# Substitutions in an antibody Fv directed at a Marinobacterium monooxygenase family protein

The target is an antibiotic biosynthesis monooxygenase family protein from Marinobacterium, or possibly one domain of it.

Target sequence: MYARHLTFRSTPDNRPEIEAFAGEVYAFFQTLDGFVSVVFGVSEDETEYGSFSLWDTREAAENAGRRAGEEIATRHKRVMMTKAEVKYFEAFSPAQLNRRD

Starting Fv sequences: VH: QVQLQESGPGLVKPSETLSLTCSISGVSIDDFQWSWIRQSPGKGLEWIGYINFNKYTEYNPSLKSRLTISVDTSKNQFSLKITSVTAADTAVYYCASLGFIRDKLRNYWGQGTPVTVSS VL: EIVLTQSPATLSVSPGGRASLSCRASQSISNALSWYQQKPGQAPRLVIYGGSKLATDISPRFSGSRSGTDFNLTISRMQSGDFAVYFCQQSFNDHRTFGQGTKLEIK

A model of the two together, with the target as the first chain:
């Protein structure tokens, strides 16, 4: 499994549109093969927003990122004050998570 | 140091085009949101419009049909045009910026340039 | 159009005192409100953004708050540099607007 971490900067006044944008991304991710889960977040001062998504494969994560960028993010240019930063992580599970305790 | 400086004619005839340029130093125009604002005794502060680093623009609806904001990346400048001006367009015009430097939100303004619309 | 109504038009405060300025929005704007300070002959300066967030390099004597569509700017322990005109600005939609201003003057 692979994790995809995306972040960008904005301001508190854009938060309602950014939350709607996240809803669109979530609905889109649910239609894609290899989607596992996603969490959306915001910094305490509401100037940094991001997502942490899990995928079966790196290829699935990269495809999801490219398509969301082309099909959804282009309709939300208003709220992005920086370019998105994206990182990919190979997911691993500590032994505690693999145990059913 | 981030600095913004407005330039352009201080006097414009009615029905002509008001053209202003904002020159930017200390930061790249590709990194910030860039705005035009004007201030007059009769209307106070009035937002005109802005352009983001990604070329997204928003314009004041009451001015939109007469209004152009554009960017010249090679000169690190952005500009304002208002066509078909009247006395109501007489104001002090400011350029301003909003963006992040070292993860801190920063807001910078030019000194302002007075523009009079008169015969 | 979203109208911002500031009150009072003028507020007189003694040095060292406390000022409270009001801005009421004509509709819900969430936290999309900023406060600007303007001294004579100068451009405005951002003081508060996001309803309550202190702008960079602004004294924590300034604070912003919201109750529904009512926003307040509070300045404690007034200093000589705090006497100015204050404007609120909304950025909730694509048509940003300013309030008409509150002049904060020495009593």
């Amino acid at each position: 499994m692979y994790a995809r971490h995306l972040t960008f900067r904005s301001t508190p006044d854009n938060r309602p549109e950014i939350e709607a944008f996240a809803g669109e991304v979530y609905a889109f991710f649910q239609t894609l093969d290899g989607f596992v889960s996603v969490v959306f977040g915001v910094s305490e001062d509401e100037t940094e927003y991001g997502s942490f998504s899990l995928w079966d494969t790196r290829e699935a994560a990269e495809n999801a990122g490219r398509r969301a960028g082309e099909e959804i993010a282009t309709r939300h240019k208003r709220v992005m004050m920086t370019k998105a930063e994206v990182k990919y992580f190979e997911a691993f599970s500590p032994a505690q998570l693999n145990r059913r305790d | 140091q981030v600095q913004l400086q407005e330039s352009g004619p201080g006097l414009v005839k009615p029905s002509e085009t008001l053209s202003l340029t904002c020159s930017i130093s200390g930061v790249s125009i590709d990194d910030f949101q860039w705005s035009w604002i004007r201030q007059s005794p009769g209307k106070g502060l009035e937002w005109i419009g802005y352009i983001n680093f990604n070329k997204y623009t928003e314009y004041n609806p009451s001015l939109k049909s007469r209004l152009t904001i554009s960017v010249d990346t090679s000169k690190n400048q952005f500009s304002l045009k208002i066509t078909s001006v009247t006395a109501a367009d007489t104001a002090v015009y400011y350029c301003a910026s909003l963006g992040f430097i070292r993860d801190k939100l920063r807001n910078y303004w030019g000194q302002g340039t007075p523009v009079t619309v008169s015969s | 159009e979203i109208v911002l109504t500031q009150s009072p038009a003028t507020l007189s405060v003694s040095p060292g005192g406390r000022a409270s300025l009001s801005c009421r929005a004509s509709q819900s704007i969430s936290n999309a409100l900023s406060w600007y300070q303007q001294k004579p002959g100068q451009a405005p300066r951002l003081v508060i953004y996001g309803g309550s967030k202190l702008a960079t390099d602004i004294s924590p004597r300034f604070s912003g708050s919201r109750s529904g569509t009512d926003f307040n700017l509070t300045i404690s322990r007034m200093q000589s540099g705090d006497f100015a005109v204050y404007f609120c600005q909304q950025s909730f939609n694509d048509h940003r607007t300013f309030g008409q201003g509150t002049k904060l003057e020495i009593k």

Numbering is sequential along each chain and follows no antibody scheme. Antibody residues are labelled heavy or light, and all others belong to the target. Every structure and every effect on binding described here comes from computation, not experiment.

The site has two stretches. One comprises target R9 on a strand, S10 and T11 in a loop, helical P12 and D13, and the loop from E44 to T47. The other comprises helical K77 and R78 and the loop from M80 to K83. In the starting model, the light chain meets P12, D13 and E46, CDR-H2 lies along the second stretch, and CDR-H3 reaches both R9 and M81.

Each variant is made from, and compared with, the reference: the best design so far, initially the starting Fv.

## Heavy Y56→Q

The predicted effect of heavy Y56→Q on binding is strongly detrimental. In CDR-H2, the tyrosine packs against target K77 and R78, whereas the glutamine variant yields no reliable model of the complex. Lysine and arginine have long hydrocarbon stems that can rest on an aromatic ring, a surface that glutamine probably cannot supply.

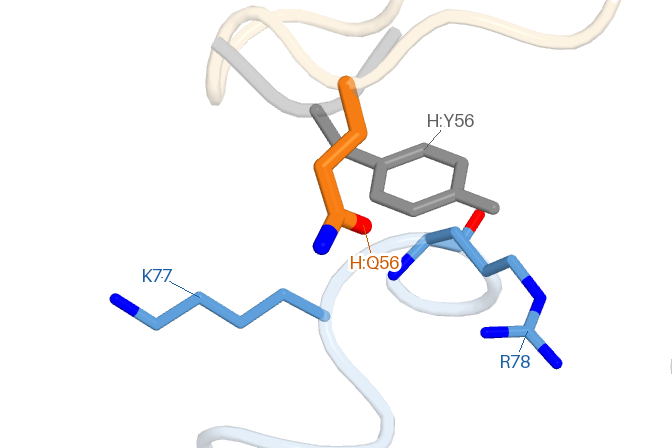
Heavy Y56→Q beside target K77 and R78, with the old side chain gray, the new one orange and target residues blue. Only one of the repeated predictions is pictured each time, with dashes for its possible hydrogen bonds; the discussion ignores those that don't recur across predictions.

## Heavy F53→Q

Against the reference, the heavy F53→Q variant loses on predicted affinity. This CDR-H2 phenylalanine lies across target M81, T82 and K83. Glutamine retains only M81, packing against it and hydrogen bonding to its backbone. Heavy N52 and N54 gain hydrogen bonds to the backbone of target K77 and M80, respectively, but these apparently do not repay the loss of the ring.

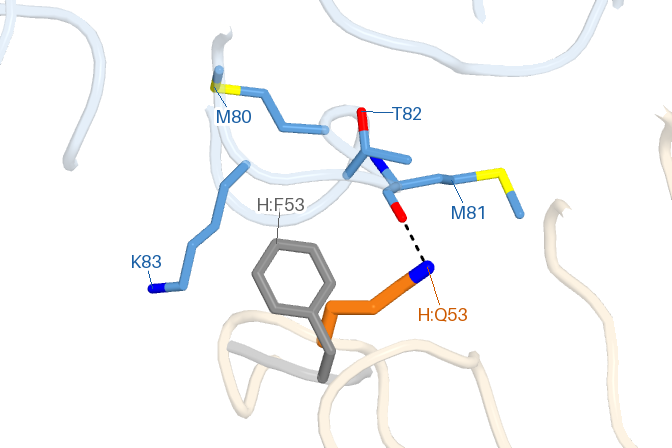
Heavy F53→Q with target M80, M81, T82 and K83.

## Heavy Y56→E

Modelled engagement of the target by the heavy Y56→E variant wanes sharply. A carboxylate might seem a natural partner for target K77 and R78, yet the complex can no longer be placed with confidence. As with glutamine, the likely cause is loss of the tyrosine's packing, for which complementary charge is no substitute.

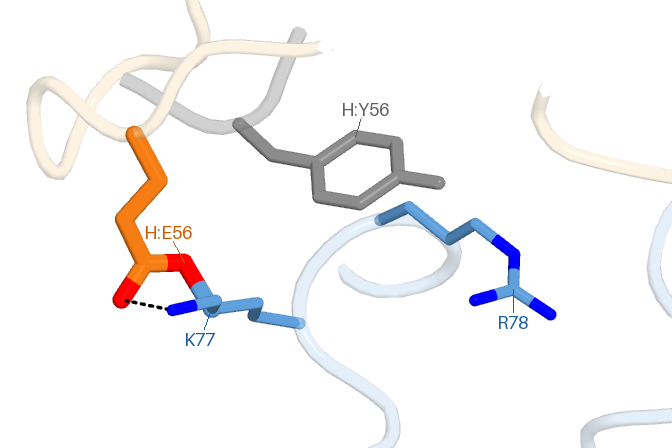
Heavy Y56→E with target K77 and R78.

## Light N93→E

In summary, light N93→E is a predicted setback. The CDR-L3 asparagine only grazes target R78, and glutamate makes no consistent contact with the target. Instead of a new salt bridge, the model shows light R96 close to R78, a pairing of like charges that may contribute to the decline.

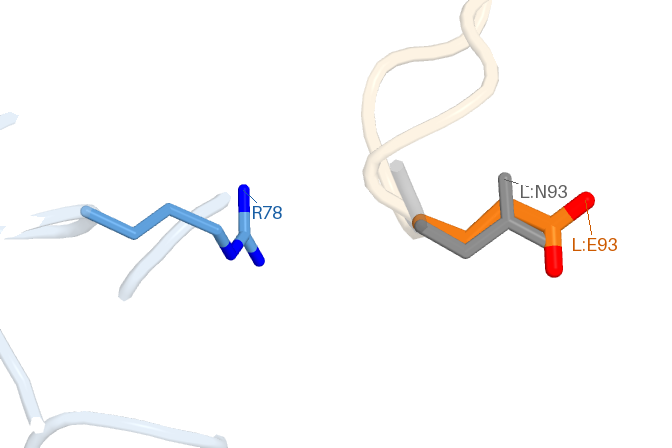
Light N93→E with target R78.

## Heavy F53→P, heavy Y56→I and light F92→Y

When the variant with heavy F53→P, heavy Y56→I and light F92→Y is set against the reference, its computed binding is far inferior. No dependable arrangement of the complex emerges. Both CDR-H2 rings that cover the target from K77 to K83 are gone, a plausible cause, while light F92 has only marginal contact with R78 to lose. The individual effects cannot be separated.

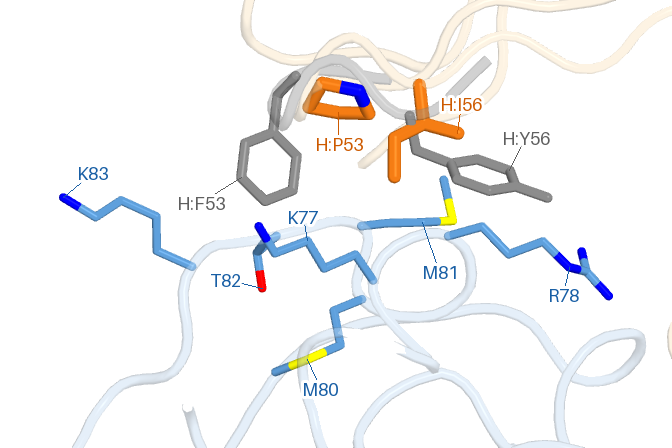
Heavy F53→P and Y56→I with target K77, R78 and M80 to K83.

## Heavy D103→K

The predicted effect of heavy D103→K on binding is favorable. The CDR-H3 aspartate packs against target R9 and forms a salt bridge with it. Lysine gives up the bridge, keeps the packing and hydrogen bonds to R9 through its own backbone. Heavy N52 also gains hydrogen bonds to the backbone of target K77 and M80.

Charge pairing does not explain this result. Exposed salt bridges are often worth little in water, and the new backbone interactions may outweigh this one. The variant becomes the reference.

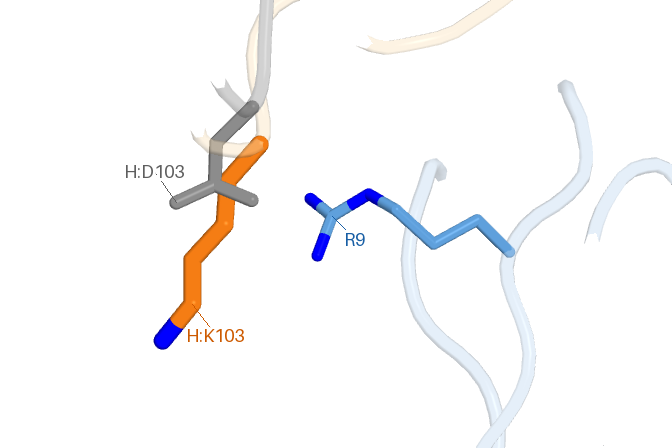
Heavy D103→K with target R9.

## Heavy F53→N, heavy N54→Q and light K53→Y

Against the reference, the variant with heavy F53→N, heavy N54→Q and light K53→Y loses on predicted affinity. Heavy N53 replaces the ring's packing with a hydrogen bond to the backbone of target M81. Heavy Q54 still packs against K77, but its hydrogen bond moves from the K77 backbone to that of M80, which heavy N52 releases.

In CDR-L2, light Y53 trades the salt bridge with target E46 for hydrogen bonds to E46 and the E44 backbone, and extends its packing from P12 to D45 and E46. Any benefit there could be masked by the loss of heavy F53, but no substitution is isolated.

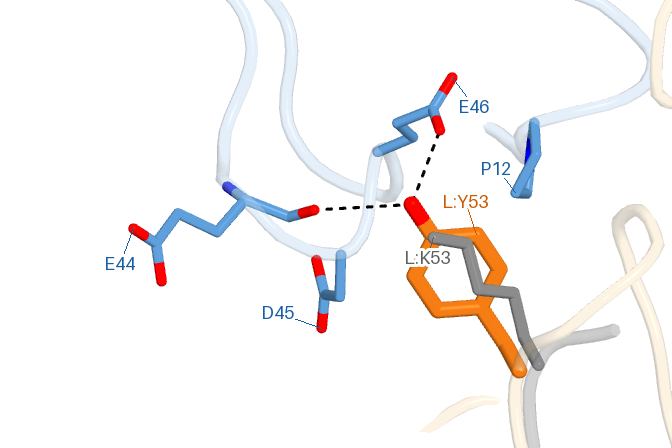
Light K53→Y with target P12, E44, D45 and E46.

## Heavy L98→T, light S30→A and light Y49→K

With heavy L98→T, light S30→A and light Y49→K, modelled engagement of the target persists essentially unchanged. Heavy T98 packs against target M81 as leucine does, and light position 30 stays at the fringe, near P16. In the framework, light Y49 rests on target P12 and T47, whereas lysine lies against T11 and D13 and forms a salt bridge with D13.

The light G50 backbone also gains a hydrogen bond to D13, and light K53 gains packing against E46. Gains and losses may cancel, and the reference is retained.

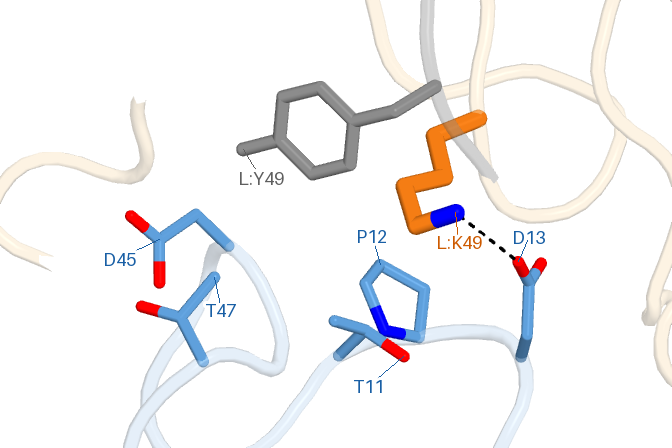
Light Y49→K with target T11, P12, D13, D45 and T47.

## Heavy F100→V

In summary, heavy F100→V is a large predicted setback. This CDR-H3 ring touches target R9, S10, T47 and M81, linking the two stretches of the site. With valine the antibody shifts, and the smaller side chain meets R9 and E85.

Heavy N52 loses its hydrogen bonds to the target backbone, and heavy L98 leaves M81. New contacts, including a salt bridge from heavy D31 to target K83, do not compensate. The ring appears to anchor the orientation of the whole Fv.

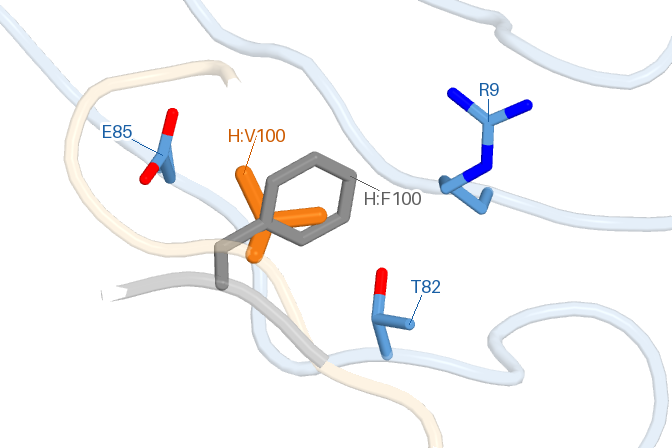
Heavy F100→V with target R9, T82 and E85, the old binder laid onto the new pose.

## Heavy Y56→R, heavy F100→Q and light N93→T

Set against the reference, the variant with heavy Y56→R, heavy F100→Q and light N93→T shows far inferior computed binding. Its position on the target is too uncertain for contacts to be assigned. It lacks both the ring against target K77 and R78 and the ring between R9 and M81. Either loss might suffice, given the earlier single substitutions, so little can be learned about light T93.

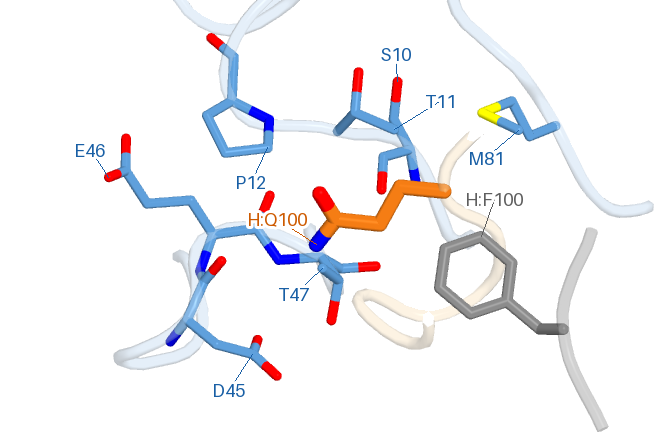
Heavy F100→Q with target S10 to P12, D45 to T47 and M81, the variant laid onto the earlier design's pose.

## Heavy R102→G

The predicted effect of heavy R102→G on binding is favorable. The CDR-H3 arginine has no lasting contact with the target. Glycine takes over the backbone hydrogen bond to target R9 from heavy K103, and heavy F100 extends its packing to T82, although light K53 loses its salt bridge with E46.

Glycine allows backbone conformations that other residues disfavor, which may let the loop settle more closely. Removing a positive charge from a loop facing R9 may also help. This variant becomes the reference.

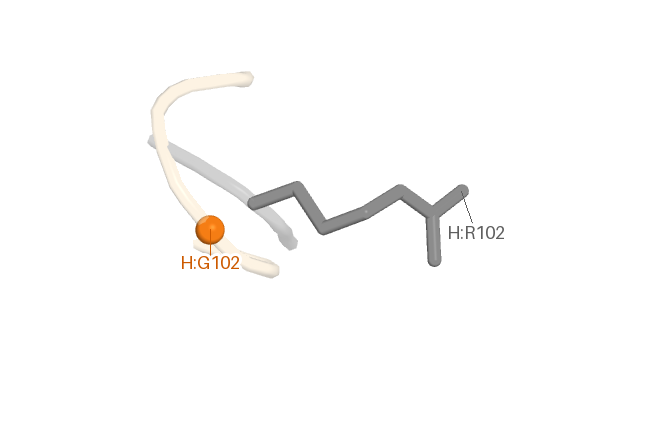
Heavy R102→G, with no target residue close enough to be drawn.

## Heavy F53→L

Against the reference, the heavy F53→L variant loses heavily on predicted affinity. Phenylalanine now spans target M80 to K83, while leucine reaches only M81 and T82. Heavy N54 replaces N52 in hydrogen bonding to the M80 backbone, and the backbones of light S91 and N93 lose their hydrogen bonds to target R78. Hydrophobicity alone seems insufficient: the position appears to need a broad, flat ring.

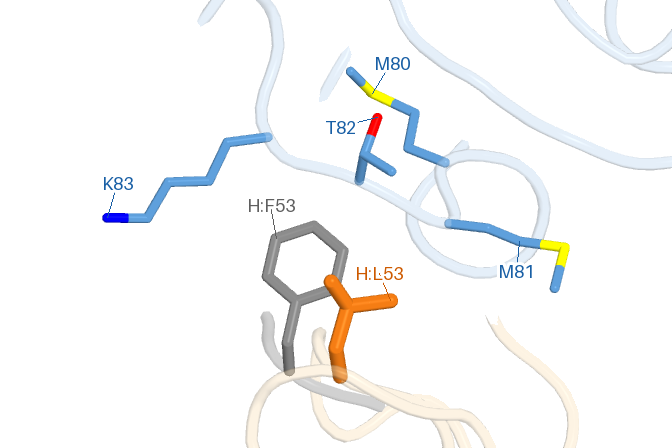
Heavy F53→L with target M80, M81, T82 and K83.

## Light N93→S

Modelled engagement of the target by the light N93→S variant stays about the same. Both residues hydrogen bond to target R78 through their backbone, which probably explains why exchanging small, neutral side chains matters little. A further backbone hydrogen bond from light F92 to R78 brings no clear gain, and the reference stands.

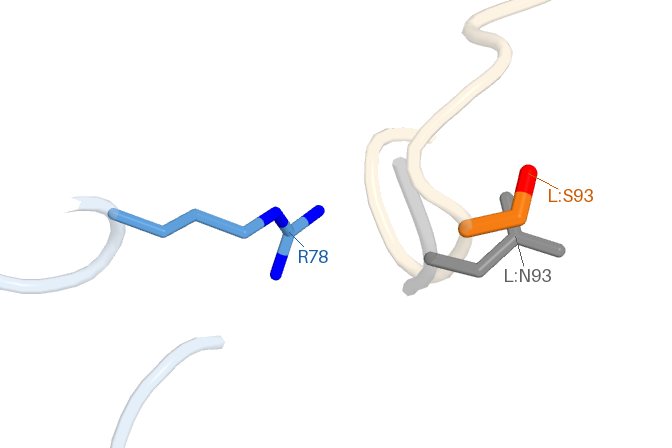
Light N93→S with target R78.

## Light D94→L

In summary, light D94→L is a predicted setback. Aspartate and leucine alike only brush target R78, but the neighboring light N93 loses its backbone hydrogen bond to that residue. The aspartate may support the shape of CDR-L3 or offer a favorable charge near the arginine, even with little direct contact.

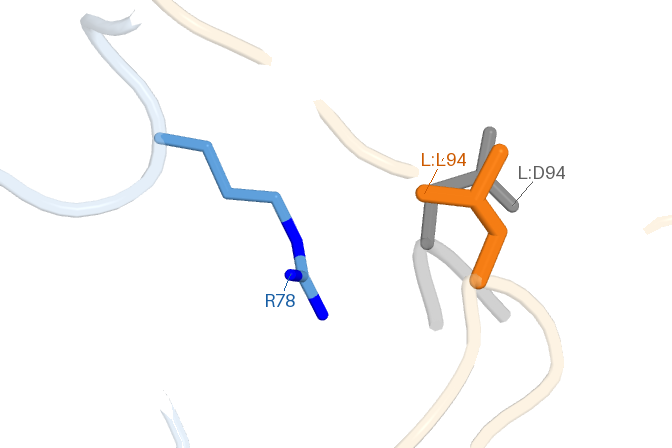
Light D94→L with target R78.

## Light N31→V, K53→R and N93→S

When the variant with light N31→V, K53→R and N93→S is set against the reference, its computed binding is superior. In CDR-L1, valine packs against target D13, which asparagine scarcely reaches. Light R53 keeps the lysine's contact with P12, adds packing against D45 and restores the salt bridge with E46. Arginine's long reach and broad charged tip suit this acidic loop.

Light S93 preserves the backbone hydrogen bond to target R78. Because it is neutral alone, the gain probably comes from light V31, R53 or both. All three substitutions pass into the new reference.

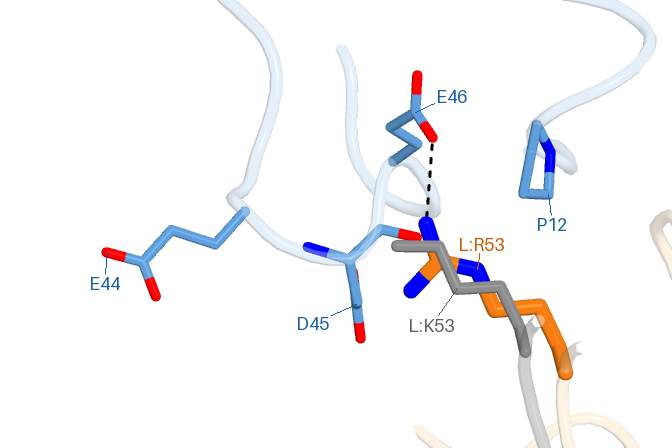
Light K53→R with target P12, E44, D45 and E46.

## Heavy F53→L revisited

In this reference, the predicted effect of heavy F53→L on binding is strongly detrimental. Leucine again keeps target M81 and T82 but misses M80 and K83. The hydrogen bond to the M80 backbone passes from heavy N52 to N54, whose own backbone releases K77. A new hydrogen bond from light S91 to target D13 does not make up the difference, suggesting that the need for the ring survives the light-chain changes.

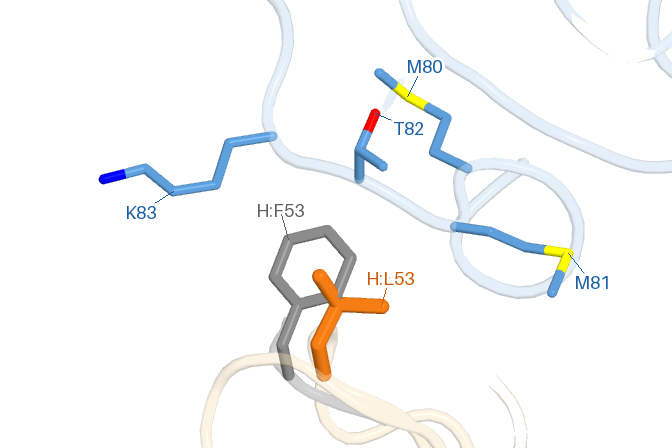
Heavy F53→L in the later reference, with target M80 to K83.

## Heavy D31→N

Against the reference, the heavy D31→N variant ties on predicted affinity. The CDR-H1 aspartate lies at the very edge of target K83, and asparagine makes no persistent contact. This peripheral charge seems to contribute little, and the reference is kept.

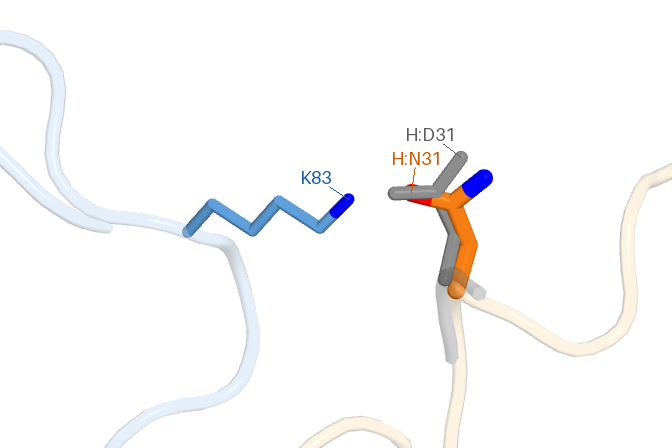
Heavy D31→N with target K83.

## The final design and what the target favors

The best design overall carries heavy R102→G and D103→K with light N31→V, K53→R and N93→S. Its predicted binding is far better than that of the starting Fv, and its interface is modelled with confidence.

Final Fv sequences: VH: QVQLQESGPGLVKPSETLSLTCSISGVSIDDFQWSWIRQSPGKGLEWIGYINFNKYTEYNPSLKSRLTISVDTSKNQFSLKITSVTAADTAVYYCASLGFIGKKLRNYWGQGTPVTVSS VL: EIVLTQSPATLSVSPGGRASLSCRASQSISVALSWYQQKPGQAPRLVIYGGSRLATDISPRFSGSRSGTDFNLTISRMQSGDFAVYFCQQSFSDHRTFGQGTKLEIK

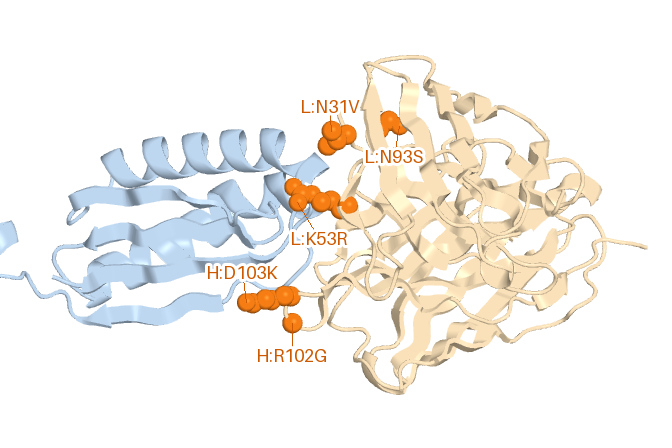
The final complex, with the target pale blue, the binder pale orange and side chains that differ from the start as orange spheres.

Above all, the predictions favor three aromatic side chains: heavy F53 across target M80 to K83, heavy Y56 against K77 and R78, and heavy F100 between R9, S10, T47, M81 and T82. Around them, heavy N52 and N54 hydrogen bond to the target backbone, heavy L98 packs against M81, and heavy E58 forms a salt bridge with R78.

Near target R9, the predictions favor glycine at heavy 102, with its backbone hydrogen bond, and lysine over aspartate at heavy 103. They favor light V31 against D13 and light R53 at the acidic loop, though only as tested together. CDR-L3 holds R78 through its backbone, accepting asparagine or serine at light 93 and preferring aspartate to leucine at light 94.

The predictions argue chiefly against replacing the three rings with aliphatic or polar side chains. They also discourage choosing residues by charge alone: glutamate at heavy 56 or light 93 lowers predicted affinity despite the basic target residues nearby.